Swaps in a minibinder against a Pseudomonadota methyltransferase family protein

The binder covered a mostly beta-strand surface of its target, a methyltransferase family protein from Pseudomonadota. The site took in the N-terminal strand, a second strand with aromatic side chains, and a hydrophobic patch bordered by glutamates.

Target sequence: MAWKVDDVTVAELPECGFEVWHDRAVFHFFTGQTERNAYVRAAQRAIKPGGFIIMATFAEDGPTQCSGLPVVRYGEVSLQRELGDQFDLVEHERESHQTPFGTNQEFFYAVFRRRAS

Starting binder, 79 residues: RSAISEDEIRVMFVVVRGRGEPSPAALAAELLADLERLRERLRRLLGGRPVRIRLALIFSEDMTPEEIEEVLRRVRDAL

Here is the predicted structure of the unmutated complex.
Amino acid sequence: MAWKVDDVTVAELPECGFEVWHDRAVFHFFTGQTERNAYVRAAQRAIKPGGFIIMATFAEDGPTQCSGLPVVRYGEVSLQRELGDQFDLVEHERESHQTPFGTNQEFFYAVFRRRAS
Amino acid sequence: RSAISEDEIRVMFVVVRGRGEPSPAALAAELLADLERLRERLRRLLGGRPVRIRLALIFSEDMTPEEIEEVLRRVRDAL
């Protein structure tokens, strides 16, 4: 098990070092386009051709905030647009989570595959 | 069968950027649940073959070394 502390948008990661990039409820905190572009560039560079992004965000009908911070909500079209044409949607699903306070959190889960060169 | 041996899948987990919530114990529990779900999903995506995950983690800069070590210890102990 390897690990580091860094800002993912500028981190130096091994090029083509991973078969899978896993993000649950982190990407949706990047509310600026420049930050999202930097995130996607970092992920694309680190993932092998034919590898996967597995990502979960709040769904488009989900909450607009997480832990009191604003988020961007996603569905299959909007997330595909952010990841760009080097990633193809493989599968997706929705999941409803109920908080201890009785509110529902709708999540969008998606698997994308990085195009083989 | 072939000369292809072990399916070791290198996985990057992006972990908490903001304020470092939830607690290290809760975060470790979430990571372990995510790993189990990932193992099942990868097995399906890769044609039912057994999957061995080699985990890499990137932690946000607002986590302390102590918090990170607690998370890593809990994840390590459960694997």

The binder's first strand paired with target E19, V20 and H22, and its second with target A2, K4 and D6. Its first helix reached target R24, E91 and E93, while its second covered target M1 and W3. Nothing was measured in a lab: the structures were predicted, and each outcome came from a computed interface score. Below, residues belong to the binder unless marked as the target's.

The first candidate, P65->D in the second helix, ranked level with the start, which remained the current lead. Neither side chain held a steady target contact, so the added charge probably had little to act on.

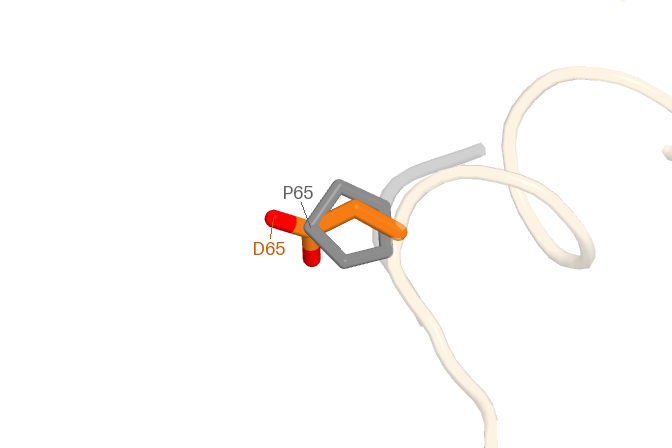
P65->D, with the old side chain gray and the new one orange; target residues, blue in close-ups, were too distant to draw. Here and below, any dashes link polar atoms that lie close in one sampled model; the text follows the consensus of the predictions, so the two can differ.

F59->L in the second strand also left the ranking about where it was. Leucine kept the contact with target W3 and the backbone hydrogen bonds to target K4 and D6, suggesting that an aromatic ring was optional here. The swap was not kept.

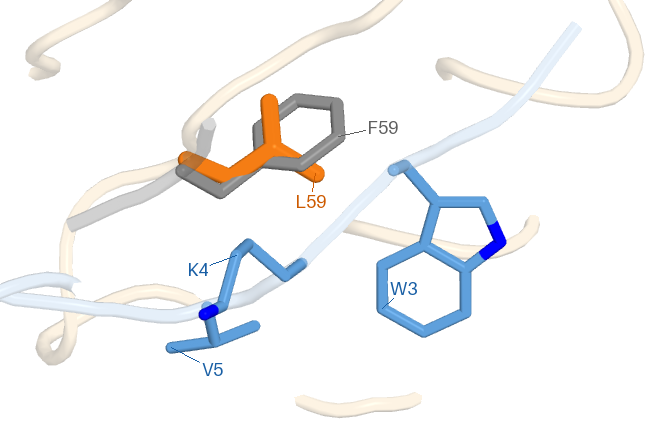
F59->L beside target W3, K4 and V5.

R10->Q/V14->R/V15->M, all in the first strand, was far inferior by the score. Q10 lost the salt bridge to target E19, and M15 found no steady partner. R14 lost both the packing against target W21 and the backbone pairing with target H22. A long, charged side chain may have suited that hydrophobic spot poorly, though its effect was not isolated.

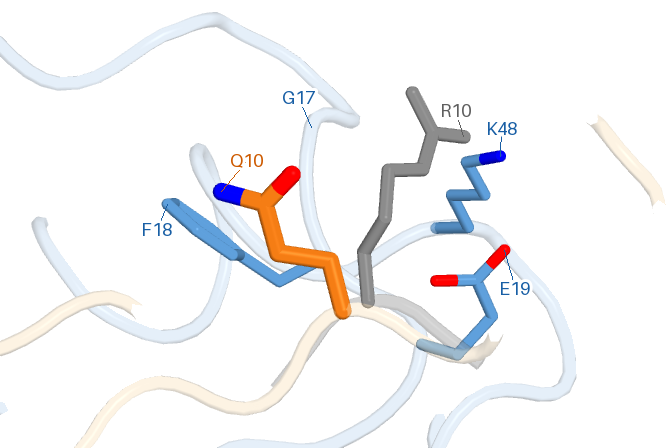
R10->Q with target G17, F18, E19 and K48.

F13->D/V14->Y/L57->I, spanning both strands, ranked far worse. D13 gained a hydrogen bond to target H22, and I57 kept leucine's contacts. Y14, however, gave up target W21 and the backbone bond to target H22, as arginine had. The repeat suggested that large residues at position 14 disturbed strand pairing.

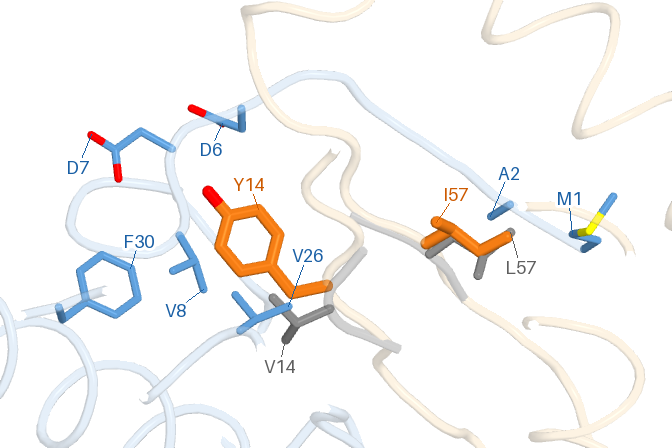
V14->Y and L57->I among target M1, A2, V8, V26 and F30.

With V11->P/R37->E/S60->Q, the design again ranked far worse. The pose shifted, and P11 took over the pairing with target E19 from R10, perhaps because proline lacks the amide hydrogen a regular strand uses. In the first helix, E37 lost the hydrogen bond to target Y109 and sat near the like charge of target E95. Loop residue Q60 reached target V8.

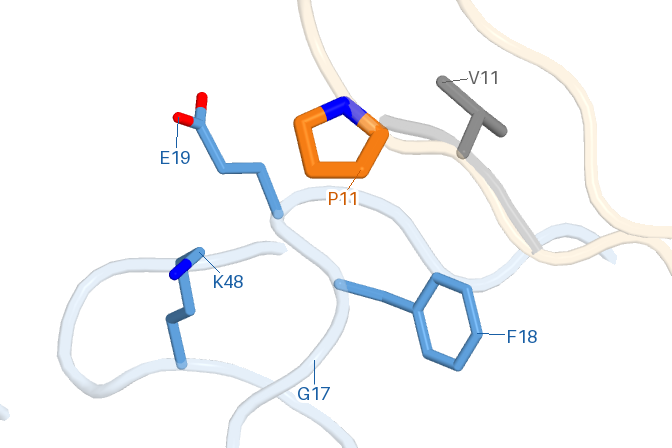
V11->P near target G17, F18, E19 and K48, with the old binder laid onto the new pose.

I68->F in the second helix was inferior by the score. The ring still touched target W3 and added target V5, but F59 lost its own contact with target W3. The larger side chain may have crowded a useful neighbor off the tryptophan.

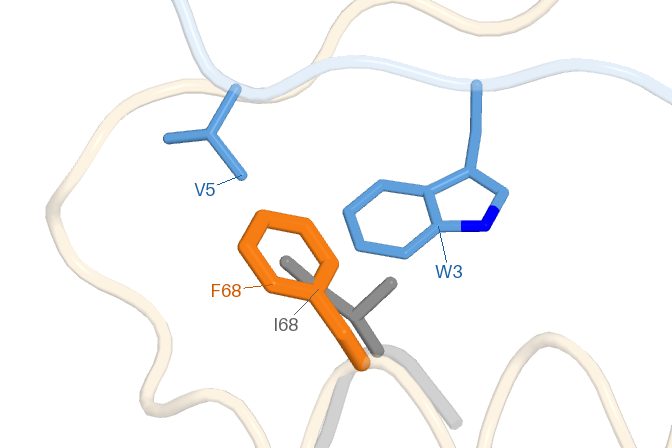
I68->F next to target W3 and V5.

Next came R10->G/M12->P/L57->F, which ranked far worse. G10 only grazed target E19, and P12 lost the backbone bonds to target V20 and H22 along with packing against target L13 and W21. Glycine and proline are both poor strand formers, so damage to the first strand was a plausible cause. F57 kept its pairing and added target W3.

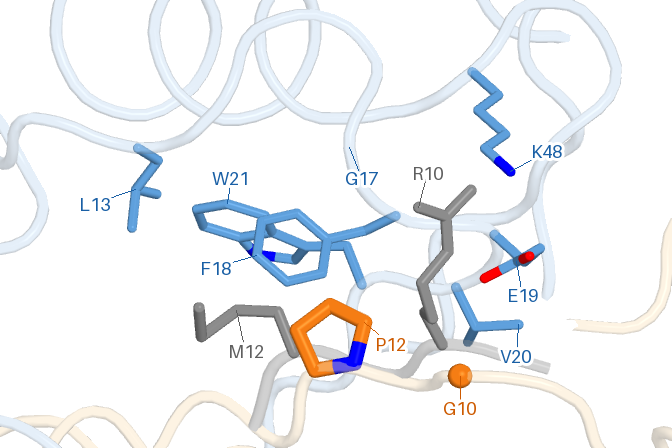
M12->P and R10->G with target L13, F18, E19, V20 and W21.

The single swap F59->Y proved far inferior by the score. Its backbone bonds survived, but the side chain no longer rested against target W3, and L57, I58 and E61 each lost a contact. Since leucine had been tolerated, the likely trouble was fitting tyrosine's polar hydroxyl into a snug hydrophobic site.

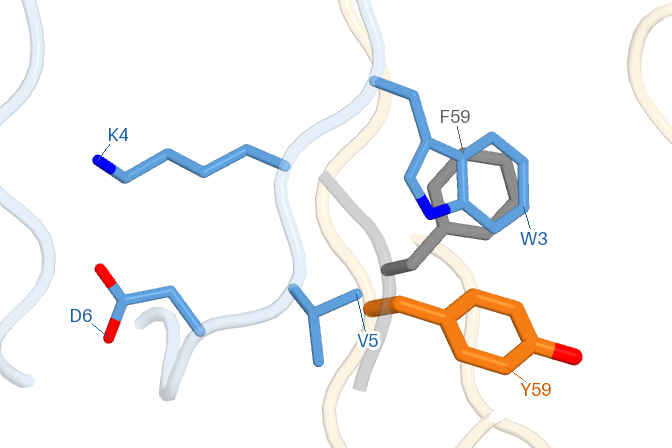
F59->Y alongside target W3, K4, V5 and D6.

M12->L in the first strand ranked better and became the current lead. Leucine stayed against target F18 and W21 and kept the pairing with target V20 and H22, although it lost target L13. Elsewhere, V75 reached target M1. A less flexible hydrophobe may have fitted the aromatic pair better, but the contacts alone did not explain the gain.

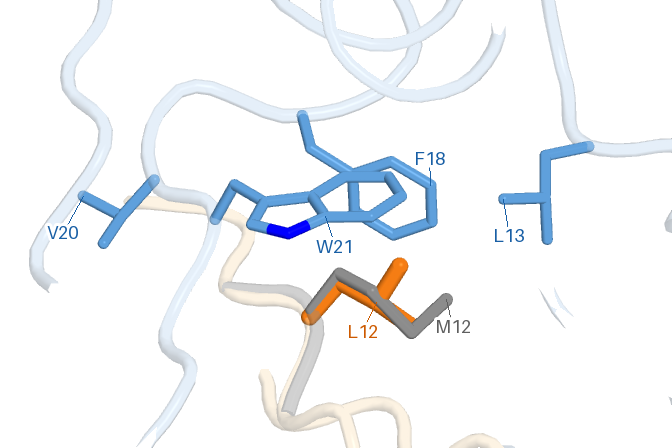
M12->L among target L13, F18, V20 and W21.

Built on that lead, F13->W ranked worse. Either ring lay against target H22, and the one new feature was R37 coming close to the positive charge of target R24. The bulkier indole might have nudged its surroundings into that repulsion, though the link was uncertain.

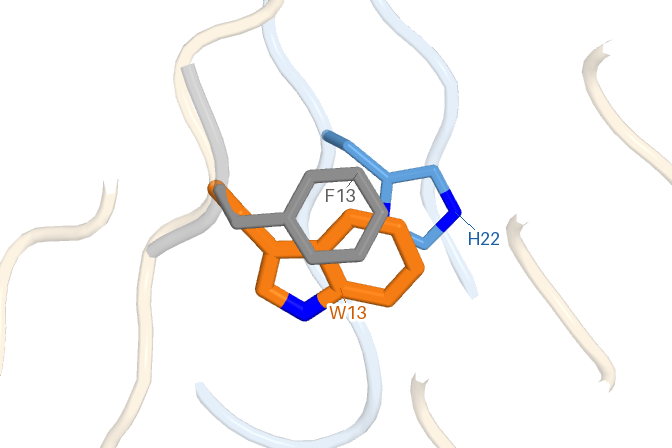
F13->W beside target H22.

V16->R/L57->F/M63->F was superior by the score, and all three swaps joined L12 in the current lead. In the loop after the first strand, R16 kept target V26 and added target F29, while R19 gained a backbone hydrogen bond to target S67. L12 also regained target L13. F57 made the same contacts as leucine, and loop position 63 still had no steady partner. The wider loop contact was a reasonable explanation, but no single swap could be credited.

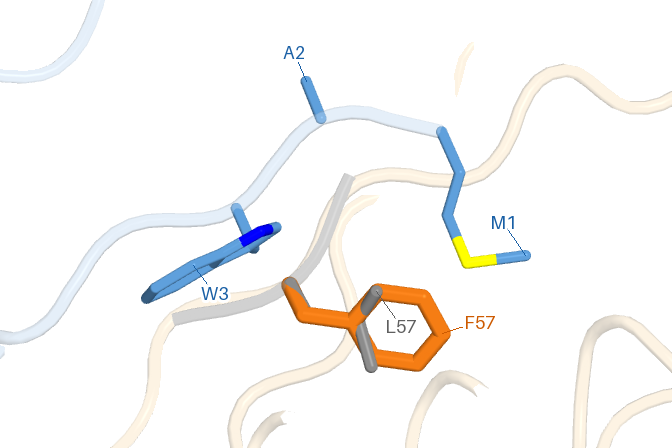
L57->F with target M1, A2 and W3.

A56->S/P65->D/V71->I roughly tied with the current lead and was set aside. In the second strand, serine touched target F18 as alanine had, so either small residue seemed to fit. In the second helix, D65 only brushed target W3, and position 71 stayed out of the interface.

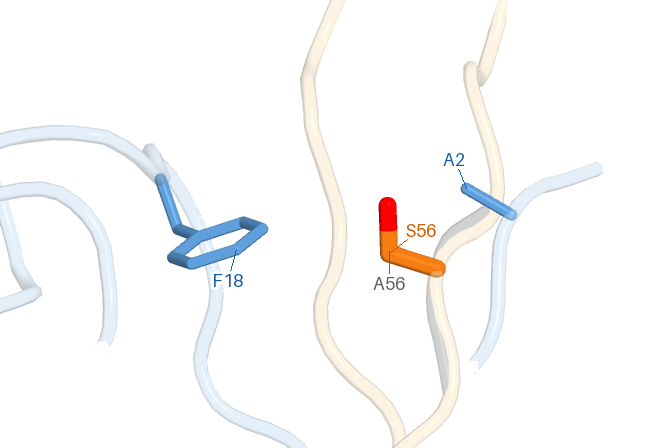
A56->S near target A2 and F18.

The candidate E8->D/F13->Y/G18->V ranked worse. Position 8 remained marginal, and Y13 still lay against target H22. V18 packed against target F29, S67 and L69, which glycine had only skimmed, but R19 lost its hold on target S67 and L69. The loop may have needed glycine's flexibility, although enlarging the ring at position 13 could also have cost something.

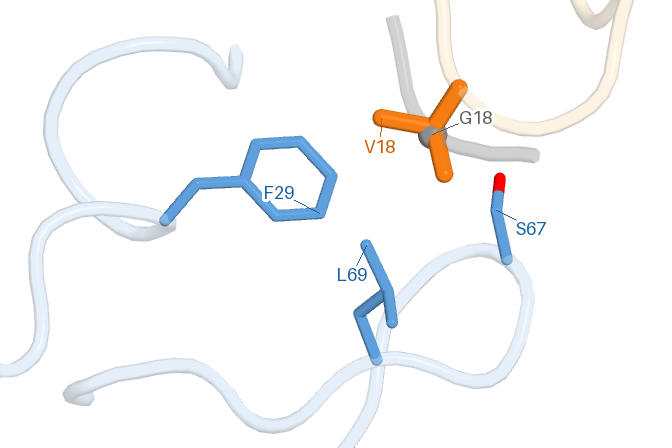
G18->V facing target F29, S67 and L69.

In the helices, R37->E/L45->I/L72->F was inferior by the score. In the current lead, R37 formed a salt bridge with target E95 and leaned on target Y109. Glutamate lost both and sat near target E93. I45 kept target F52, and F72 added target A2 to its existing partners, leaving the charge reversal beside an acidic patch as the likeliest cause.

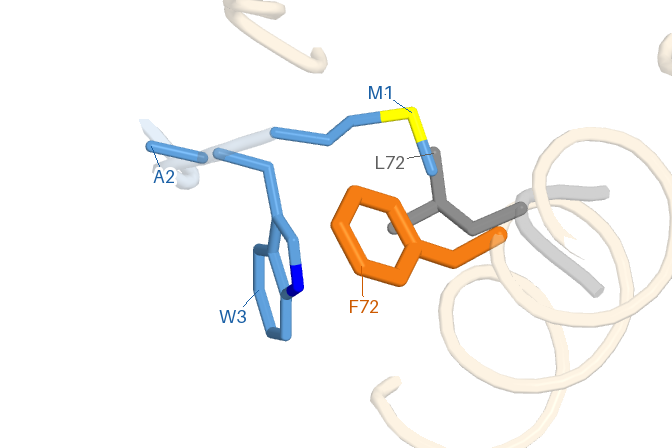
L72->F by target M1, A2 and W3.

I9->L/R19->P/L46->Y made no real difference to the ranking and was not carried forward. L9 still touched target E19. P19 gave up the backbone bond to target S67 but packed against target S67 and L69, and Y46 in the first helix reached target F52. Either the gains offset the loss, or that bond mattered little.

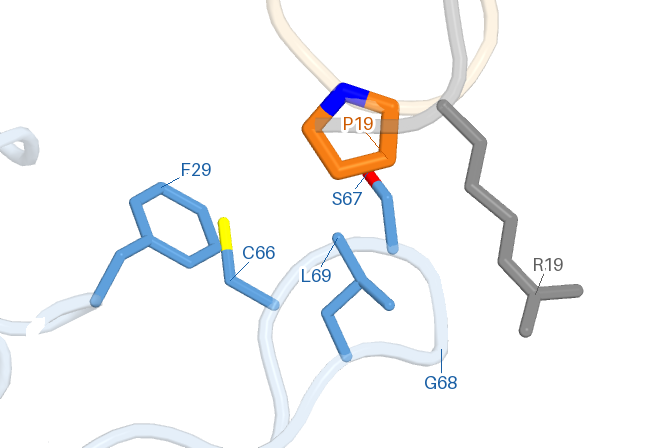
R19->P with target F29, S67, G68 and L69.

R16->H came out about even, so arginine stayed. Histidine covered target V26 and F29 too, suggesting that packing mattered more than charge at this loop position. R19 lost its contacts with target S67 and L69 at no clear cost, another sign that they were dispensable.

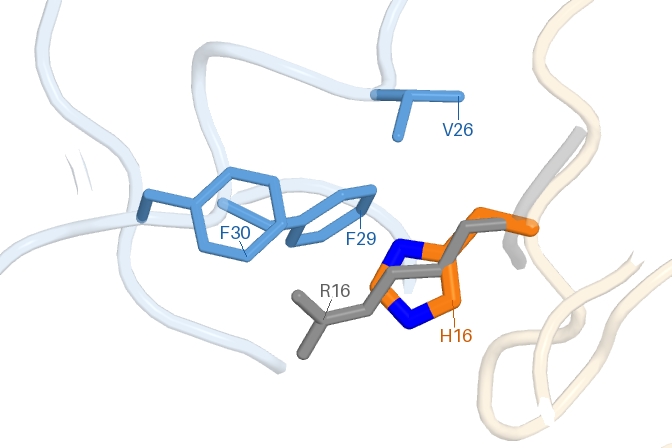
R16->H beside target V26, F29 and F30.

L12->S/S60->F/E61->I ranked far worse. S12 kept its backbone pairing and still touched target F18 and W21, but lost target L13, and a small polar residue probably filled that hydrophobic pocket poorly. In the loop after the second strand, F60 met target D7 and F30, while I61 lay against target D6 and D7. Nearby, I58 moved from target D6 and V8 to target L13 and W21. Covering aspartates with hydrophobic groups could also have contributed.

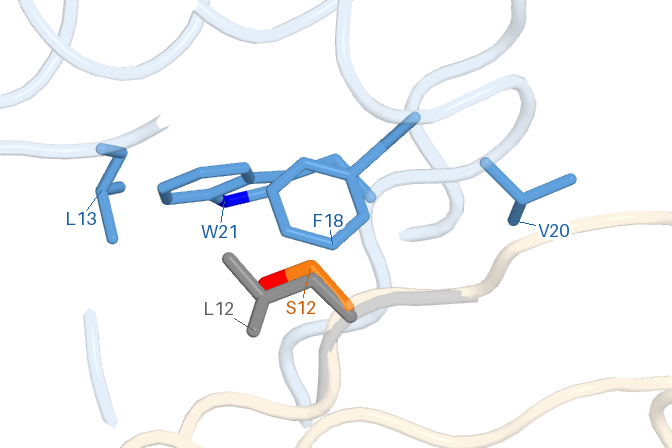
L12->S among target L13, F18, V20 and W21.

R10->D was on a par with the current lead, which stayed unchanged. Aspartate lost the hydrogen bond to target G17 and traded the salt bridge with target E19 for a like-charge approach, although arginine's repulsion from target K48 also disappeared. Pairing with target E19 and V20 held, so the backbone seemed more important here than the charge.

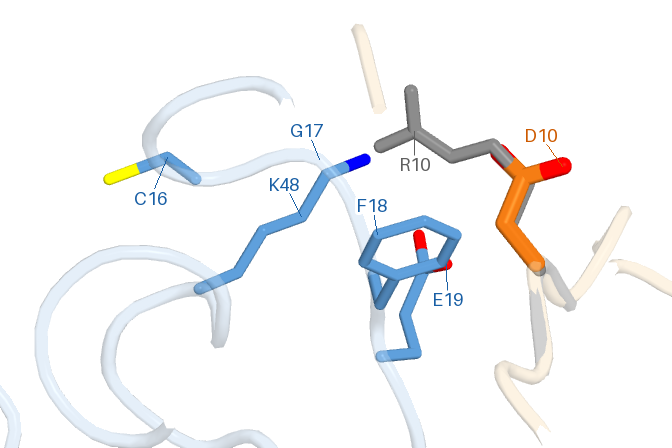
R10->D near target G17, F18, E19 and K48.

The best design overall carried M12->L/V16->R/L57->F/M63->F. It ranked far better than the start, and its interface was predicted with confidence.

Final binder: RSAISEDEIRVLFVVRRGRGEPSPAALAAELLADLERLRERLRRLLGGRPVRIRLAFIFSEDFTPEEIEEVLRRVRDAL

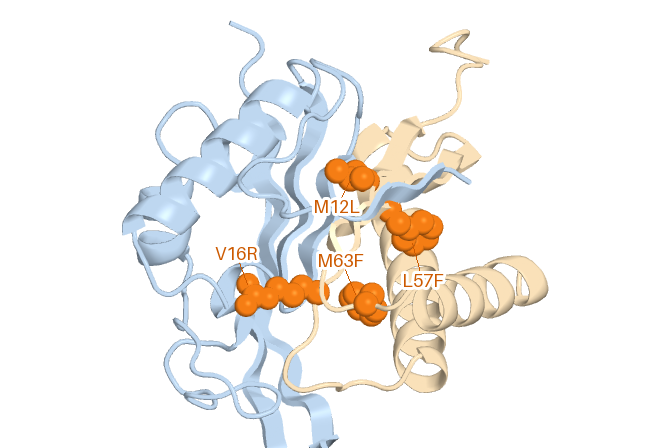
The final complex, with the target pale blue, the binder pale orange and the side chains that differ from the start as orange spheres.

For this target, the predictions favored two well-paired binder strands, with positions 10, 12 and 14 bonded to target E19, V20 and H22, and positions 55, 57 and 59 to target A2, K4 and D6. The preferred side chains were leucine at 12 against target F18 and W21, phenylalanine at 13, a compact valine at 14, and phenylalanine or leucine at 59 sharing target W3 with isoleucine at 68. The best design also kept R37, R41 and R44 facing the target's glutamates, and either arginine or histidine at 16 served to reach target F29. Charge at 10 and 65 mattered little.

The predictions disfavored tyrosine at 59, tryptophan at 13 and phenylalanine at 68, each tested alone. With less certainty, because the swaps came in groups, they also argued against proline in the first strand, serine at 12, large residues at 14 and an acid at 37.